The target was NirD, the small subunit of nitrite reductase from Glutamicibacter; the sequence used may represent one domain of the protein. The site comprised several β-strands, including the C-terminal one, and their adjoining loops. The binder was a 115-residue nanobody (VHH).

Target sequence: MSTQIEEDTSEATLSLEPLCRSAELERGWGEALWLETTQLALFRTEEDAFFATSHHCPTSGAKVMARGILGDTVVDGDSVATVACPLHKEVYRLDTGECLNADSLPLPVQRLMEIEGQLWMEQIK

Starting nanobody: QVQLQESGGGLVQAGGSLRLSCAASGSIPVNSIWTWYRQAPGKQREWVATMYSDGSTKYASSVEGRFTLSRDNAKNTVYLQMNSLKPEDTAVYYCNLENVLGDYWGQGTQVTVSS

Structure prediction before any mutation:
């Protein structure tokens, strides 16, 4: 009976899927993680925010995003964490997956939760 | 396994409206991205609109101001409200759901706009 959380609005039921320990990620860097048949790129920012992305670059399809360059930028007055594709310089928001410097396909992203050193992916059931 | 089901297509006169739906089955990550594409006969598939995980939206210039995306998280469904339809909007419309676990496509729904 882990981690199923009902929201105040009586919307869809949330569940948490475990990924890895936060200590396995170095600040400022990404790591590739296999999950069944899919590769994820996991990132830990200098501010200890955690994100997953697809490991595939949306433009080329190459499995390179774990080597992406973390950064931040200002969008509508707010600081937003970003990752740049190491091959083609597309810069993606880590909160939405939107590409900021081209009309490009978005990068799939997922903000991760850290609870007591464990990283979780939130899903809707 | 996530499956997408589009609905709401059909035949409509120019100036009319249609509302397309795309419903996802199964569990999906909360930060999934929803995109509509369309493809007219003999043409390349064209991006129409994207809804990002924060609810923000972007539209192709050819549809901006006429089409509106919305979603109902309780039903894992996105909608494309298409107003002021033109014969040039005639196409098969495809729903795409993309998240860190996969890339999913619906079967497409035909929209035909007659003059």
């Amino acid at each position: 009976m882990s981690t199923q959380i009902e929201e105040d609005t009586s919307e869809a039921t949330l569940s948490l899927e475990p990924l890895c320990r936060s200590a396995e990620l170095e600040r400022g860097w990404g790591e590739a993680l296999w999950l069944e048949t899919t590769q994820l790129a996991l990132f830990r920012t200098e501010e200890d925010a955690f994100f997953a992305t697809s490991h595939h670059c949306p433009t080329s399809g190459a499995k390179v995003m774990a080597r992406g360059i973390l950064g931040d930028t200002v969008v509508d007055g707010d600081s937003v964490a970003t990752v740049a594709c190491p091959l083609h310089k597309e810069v993606y928001r880590l909160d939405t997956g939107e590409c900021l410097n081209a009309d490009s396909l978005p990068l799939p992203v997922q903000r991760l939760m850290e609870i007591e050193g464990q990283l979780w992916m939130e899903q809707i059931k | 396994q996530v499956q997408l089901q589009e609905s709401g297509g059909g035949l409509v006169q120019a100036g009319g409206s249609l509302r397309l739906s795309c419903a996802a089955s199964g569990s999906i990550p909360v930060n999934s991205i929803w995109t509509w594409y369309r493809q007219a006969p003999g043409k390349q598939r064209e991006w129409v609109a994207t809804m990002y995980s924060d609810g923000s939206t972007k539209y192709a210039s050819s549809v901006e101001g006429r089409f509106t995306l919305s979603r109902d998280n309780a039903k894992n469904t996105v909608y494309l409200q298409m107003n002021s339809l033109k014969p040039e909007d005639t196409a098969v419309y495809y729903c795409n759901l993309e998240n860190v676990l996969g890339d999913y496509w619906g079967q497409g729904t035909q929209v035909t706009v007659s003059s």

All structures and outcomes described here were computed by structure prediction, and none was tested experimentally. Residues are numbered sequentially along each chain, not by an antibody scheme. In the starting model, CDR1 lay along target Met121 to Ile124, CDR2 met the target loop from Asp95 to Glu98, and CDR3 rested near target Leu40 and Pro108. Each variant was made from, and compared with, the best design so far, termed the incumbent.

## Variant 1: Glu98 to His

Binder Glu98, which lay in CDR3 against target Pro108, was mutated to His. The variant was predicted to bind better and became the incumbent. His98 touched both target Pro106 and Pro108, and the framework gained contacts, although CDR1 lost backbone hydrogen bonds. A largely neutral ring probably suited this proline-rich surface better than a carboxylate.

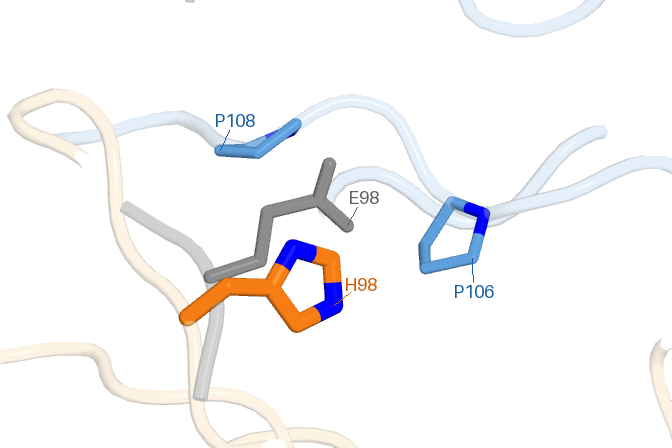
Binder Glu98 to His beside target Pro106 and Pro108, with the old side chain in gray, the new one in orange and target residues in blue. Throughout, dashed lines are the polar contacts of just the one model drawn; the description keeps to bonds found in a majority of the models.

## Variant 2: Ile28 to Met

In CDR1, Ile28 only grazed target Ile124 before its mutation to Met. Predicted binding was improved, and the mutation was carried forward with His98. Main-chain hydrogen bonds returned between Met28 and target Ile124 and between binder Val30 and target Glu122. Removing a β-branched side chain may have let the loop settle along the target strand.

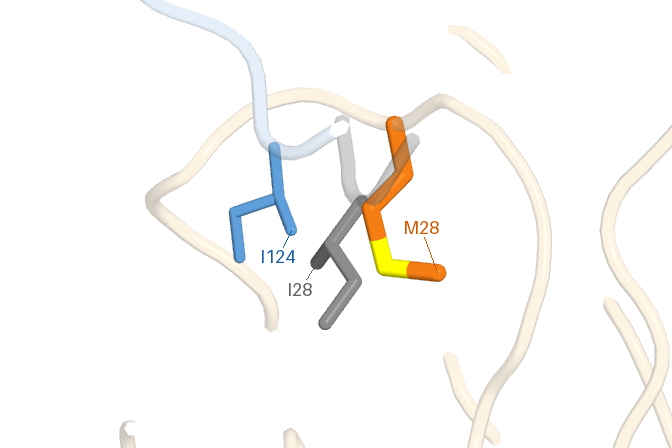
Binder Ile28 to Met near target Ile124, with the previous binder superposed on the new pose.

## Variant 3: Pro29 to Phe

Pro29 of CDR1, which rested on target Met121, was replaced by Phe. The predicted effect was strongly negative, and proline was retained. Phe29 reached target Met121, Glu122 and Gln123, but neighbouring binder residues Ser27 and Asn31 lost hydrogen bonds. The wider contact apparently could not replace the loop shape imposed by proline.

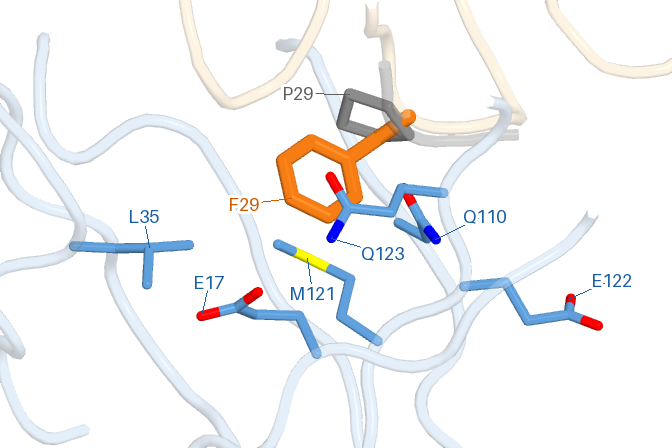
Binder Pro29 to Phe with nearby target residues, including Met121, Glu122 and Gln123.

## Variant 4: Tyr52 to Gly

The mutation Tyr52 to Gly removed a CDR2 ring that covered target Thr96, Glu98 and Pro106. This variant was predicted to bind worse and was discarded. Gly52 made no persistent contact with the target. Lost packing was the likely cause, perhaps compounded by a more flexible backbone.

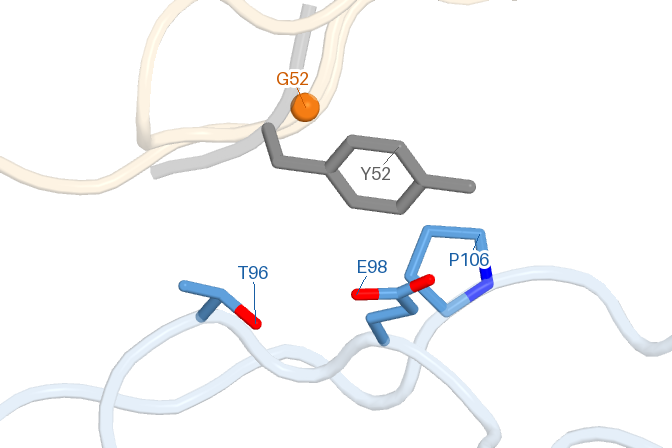
Binder Tyr52 to Gly opposite target Thr96, Glu98 and Pro106.

## Variant 5: Pro29 to Leu

Leucine was substituted for binder Pro29, the CDR1 residue seated on target Met121. Predicted binding was reduced, so the incumbent stood. Leu29 touched target Gln110, Met121 and Gln123, and binder Asn31 gained hydrogen bonds, but binder Ser27 and Val30 lost contacts with the C-terminal strand. Hydrophobicity alone seemed a poor substitute for the compact, constrained proline ring.

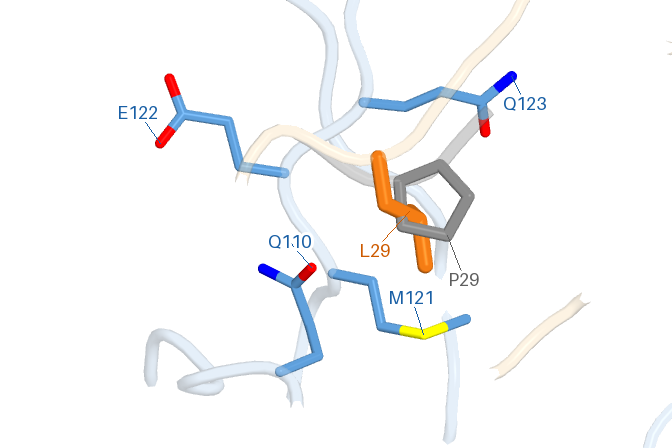
Binder Pro29 to Leu among target Gln110, Met121, Glu122 and Gln123.

## Variant 6: Ser27 to Gly

Ser27 in CDR1, whose hydroxyl bonded to the backbone of target Ile124, was mutated to Gly. The mutation was predicted to be harmless but offered no gain and was not kept. Gly27 only brushed target Ile124 and Lys125. The hydrogen bond probably contributed little, as is common at an interface rim where water competes.

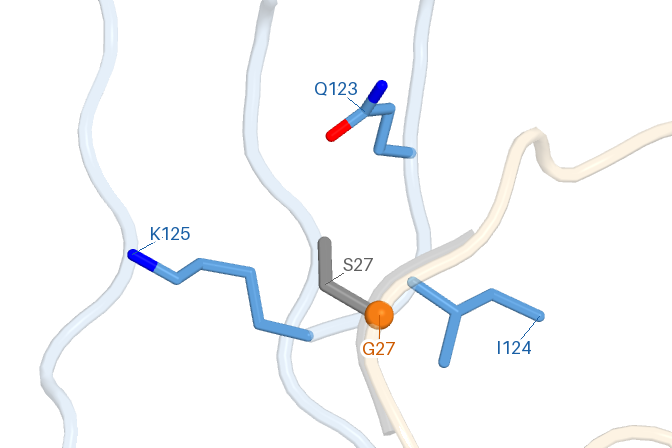
Binder Ser27 to Gly alongside target Gln123, Ile124 and Lys125.

## Variant 7: Met28 to Tyr

Binder Met28, paired through its main chain with target Ile124, was changed to Tyr. Predicted binding was essentially unchanged, and methionine stayed. Tyr28 preserved the hydrogen bond and added packing against the same target residue, while contacts elsewhere were both gained and lost. Extra bulk here appeared to bring no net benefit.

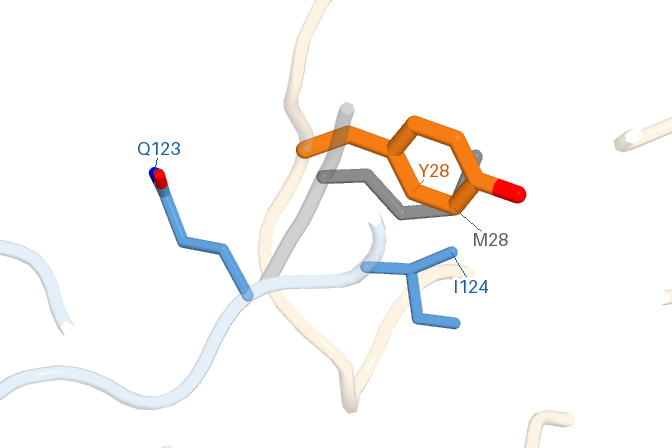
Binder Met28 to Tyr next to target Gln123 and Ile124.

## Variant 8: Val100 to Thr

Val100 of CDR3, nestled among target Leu40, Ala52, Thr53, Pro108 and Val109, was mutated to Thr. The variant was predicted to bind far worse and was rejected. Thr100 no longer contacted target Leu40 or Ala52, and binder Leu101 also lost target Leu40. Because threonine resembles valine in shape, the likely penalty was burying a hydroxyl in a mostly nonpolar pocket.

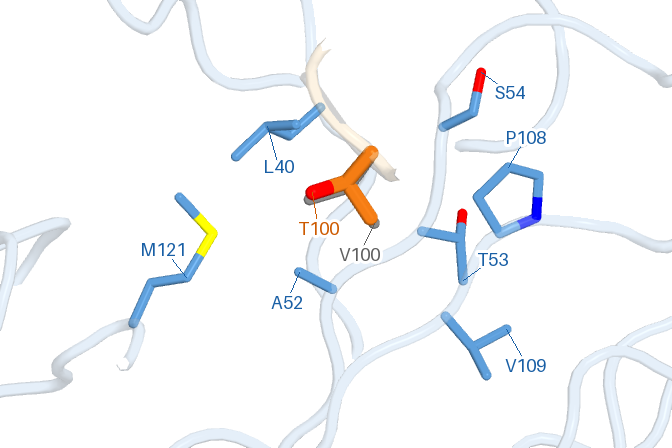
Binder Val100 to Thr amid target residues including Leu40, Ala52, Thr53, Pro108 and Val109.

## Variant 9: Met28 to Gly

Met28 to Gly removed the side chain from the CDR1 residue whose backbone bonded to target Ile124. The predicted effect was neutral, leaving the incumbent in place. Gly28 kept that bond. The similar results for Met, Tyr and Gly suggested that this position acted through its backbone, and that the earlier gain came from removing isoleucine.

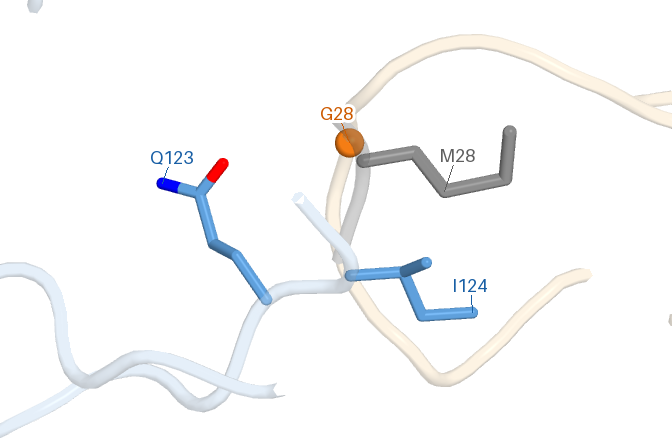
Binder Met28 to Gly beside target Gln123 and Ile124.

## Variant 10: Asn99 to Ser

Asn99 in CDR3, in only marginal contact with target Pro108, was replaced by Ser. The mutation was predicted to be harmful and was dropped. Ser99 made equally little contact, while binder Ser27 and Asn31 lost hydrogen bonds and binder Ser53 gained one. Contacts at the mutated position did not explain the result.

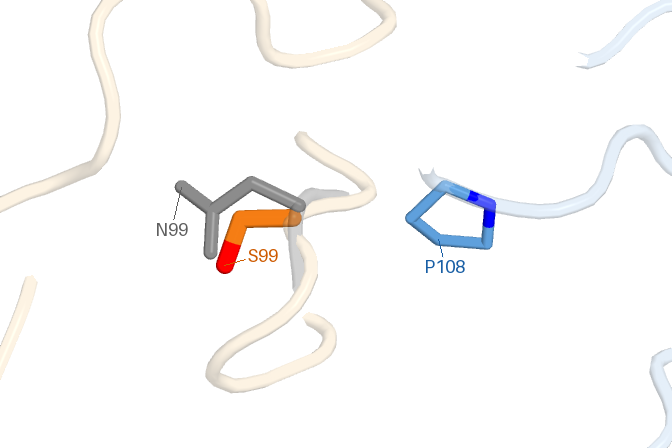
Binder Asn99 to Ser near target Pro108.

## Variant 11: Val100 to Met

Methionine replaced binder Val100 in the pocket formed by target Leu40, Ala52, Thr53, Pro108 and Val109. Predicted binding was greatly reduced, and valine was kept. Met100 extended to target Gln110 and Met121 but lost Val109, while binder Pro29 and Leu101 parted from target Met121 and Leu40, respectively. The longer chain probably crowded its neighbours, implying that size mattered here as well as polarity.

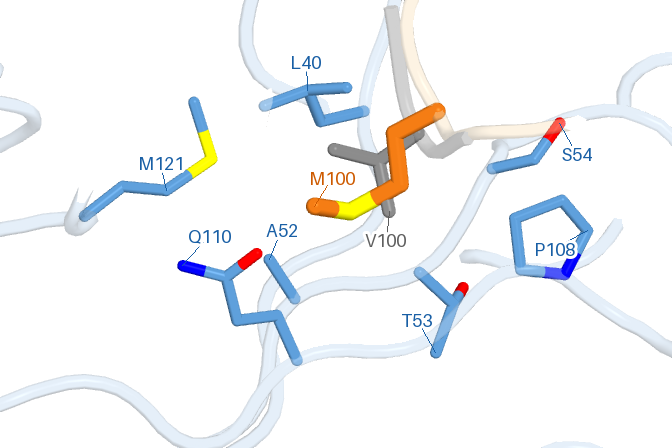
Binder Val100 to Met with target residues including Leu40, Ala52, Pro108, Gln110 and Met121.

## Variant 12: Leu101 to His

Leu101 of CDR3, which lay against target Leu40 and Met121, was mutated to His. A large negative effect was predicted, and the incumbent was retained. His101 hydrogen-bonded to target Glu17 and touched target Thr38 and Met121, but not Leu40. The new polar bond apparently failed to compensate for lost aliphatic packing.

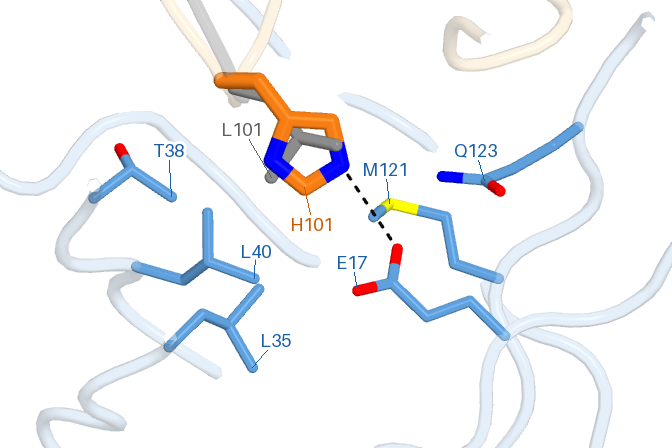
Binder Leu101 to His among target residues including Glu17, Thr38, Leu40 and Met121.

## Variant 13: Pro29 to His

Binder Pro29, in contact with target Met121, was changed to His. This was predicted to be very harmful and was not adopted. His29 left target Met121 and only skimmed Ile124, and binder Ser27, Val30 and Asn31 all lost hydrogen bonds. As with Phe and Leu, the result suggested that proline held CDR1 in a shape complementary to the strand.

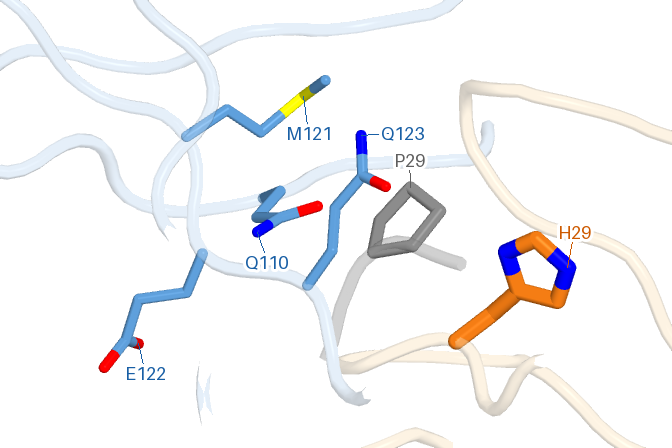
Binder Pro29 to His with target Gln110, Met121, Glu122 and Gln123.

## Variant 14: Ser53 to Thr

Ser53 in CDR2, which leaned on target Thr96, was mutated to Thr. The predicted effect was positive, and this variant, also carrying Met28 and His98, became the incumbent. Binder Thr53 kept the packing, bonded through its hydroxyl to the backbone of target Asp95 and Thr96, and formed a main-chain hydrogen bond with the latter. The added methyl group may have oriented the hydroxyl toward the target loop.

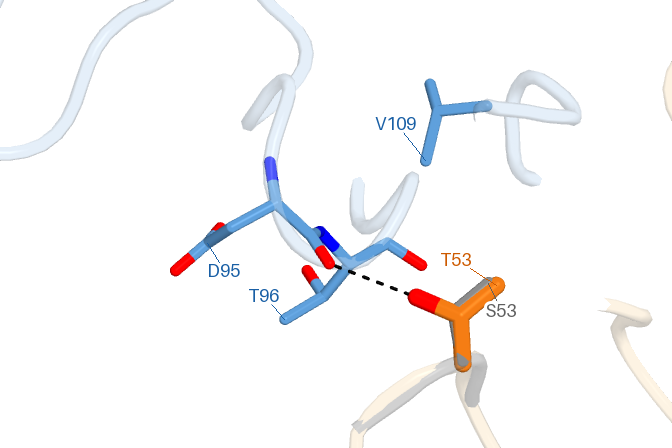
Binder Ser53 to Thr opposite target Asp95, Thr96 and Val109.

## Variant 15: Tyr52 to Phe

Binder Tyr52, now spanning target Thr96, Gly97, Glu98 and Pro106, was replaced by Phe. The variant was predicted to bind about as well as the incumbent and was not carried forward. Phe52 maintained these contacts except that with target Gly97. Together with the glycine variant, this suggested that the ring mattered and the hydroxyl was dispensable.

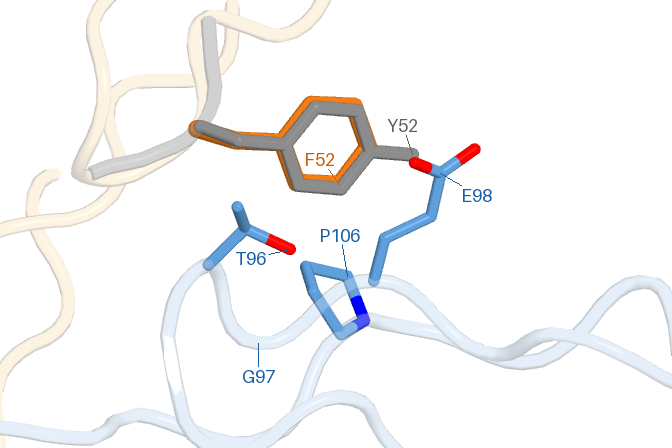
Binder Tyr52 to Phe beside target Thr96, Gly97, Glu98 and Pro106.

## Variant 16: Lys58 to Asn

Lys58 of CDR2 was mutated to Asn. The lysine had formed a salt bridge with target Glu98 in the starting model but scarcely reached it in the incumbent. Predicted binding was reduced, and lysine remained. Asn58 was similarly peripheral, and the backbone of binder Val30 lost its hydrogen bond to target Gln110. The positive charge may have attracted the acidic target loop even without close contact.

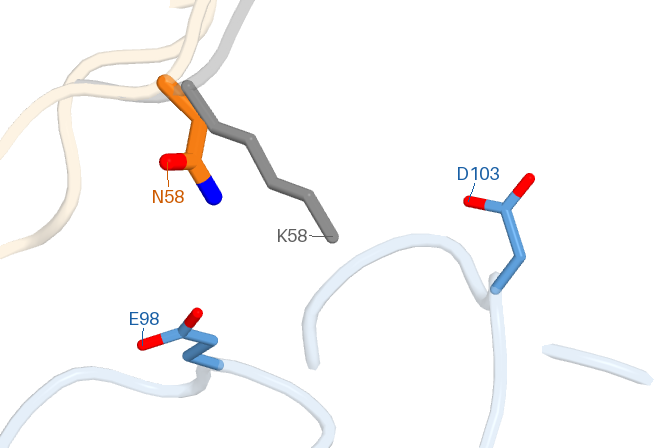
Binder Lys58 to Asn near target Glu98 and Asp103.

## Variant 17: Pro29 to Leu

Binder Pro29, still resting on target Met121, was mutated to Leu in the incumbent that now carried Thr53. The variant was predicted to bind much worse and was set aside. Leu29 again touched target Gln110, Met121 and Gln123, but binder Val30 lost its bond to target Gln110, and binder Thr53 lost those to target Thr96. A disturbance in CDR1 thus seemed to spread to CDR2.

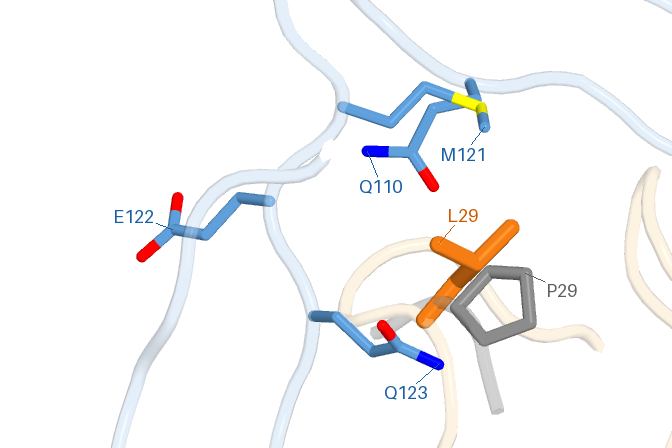
Binder Pro29 to Leu alongside target Gln110, Met121, Glu122 and Gln123.

## Variant 18: Lys58 to Gln

Glutamine was substituted for binder Lys58, at the fringe of target Glu98. The predicted effect was strongly negative, and the incumbent stood. Gln58 also made little contact, while binder Val30 and Thr53 lost hydrogen bonds to target Gln110 and Thr96, respectively. Both amide variants were consistent with a role for the charge, although contacts at position 58 did not explain the larger penalty for Gln.

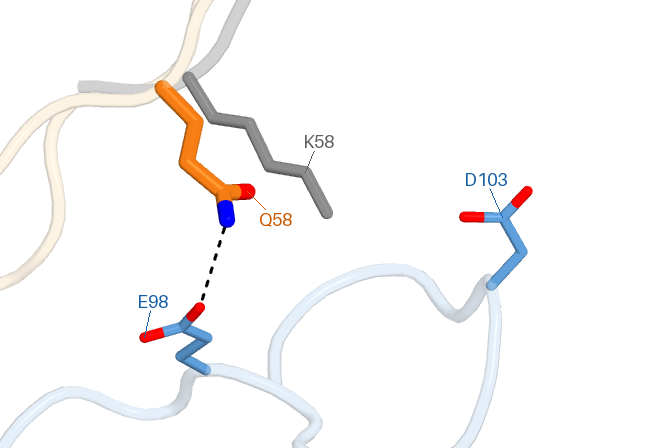
Binder Lys58 to Gln with target Glu98 and Asp103.

## Variant 19: Ile33 to Trp

Ile33 in CDR1, which abutted target Pro106, was mutated to Trp. Predicted binding was sharply reduced, and the mutation was rejected. Trp33 bonded to the backbone of target Thr96 and touched target Pro106, Pro108 and Val109, but the nanobody shifted, and its Met28, Pro29 and Val30 lost contacts. The bulky indole probably levered CDR1 away from its position along the strand.

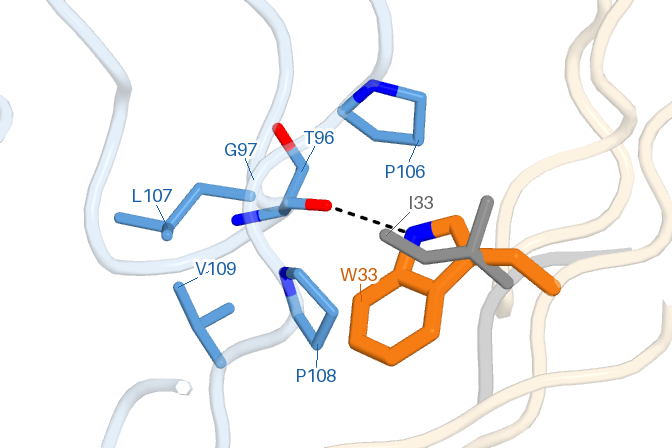
Binder Ile33 to Trp among target residues including Thr96, Pro106, Pro108 and Val109.

## Final design and target preferences

The best design was variant 14, which combined Ile28 to Met, Ser53 to Thr and Glu98 to His. It was predicted to bind far better than the starting nanobody, and its interface was modelled with confidence.

Final nanobody: QVQLQESGGGLVQAGGSLRLSCAASGSMPVNSIWTWYRQAPGKQREWVATMYTDGSTKYASSVEGRFTLSRDNAKNTVYLQMNSLKPEDTAVYYCNLHNVLGDYWGQGTQVTVSS

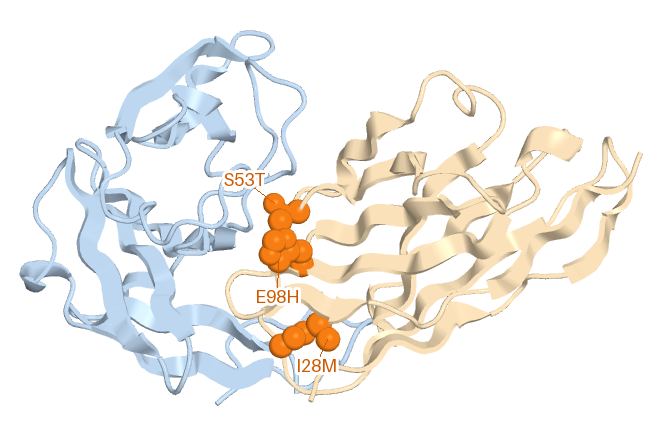
The final complex, with the target in pale blue, the binder in pale orange and side chains that differ from the start as orange spheres.

The predictions favoured a CDR1 that paired its backbone, at positions 28 and 30, with target Ile124 and Glu122. Proline was preferred at binder position 29, whereas position 27 tolerated Gly, and position 28 accepted Met, Tyr or Gly but fared worse with Ile. In CDR3, compact nonpolar Val100 and aliphatic Leu101 suited the patch around target Leu40 and Met121, and His was preferred to Glu at binder position 98, beside target Pro108. In CDR2, the models favoured an aromatic ring at position 52, Thr at 53 to bond with the target backbone, and a positively charged Lys at 58.

The predictions argued against replacing binder Pro29, adding polarity or length at 100, introducing His at 101, removing the ring at 52, neutralising 58, shortening Asn99 to Ser or enlarging Ile33 to Trp. Larger side chains often gained local contacts, yet predicted binding fell in several such variants that disturbed the surrounding backbone hydrogen bonds or hydrophobic packing.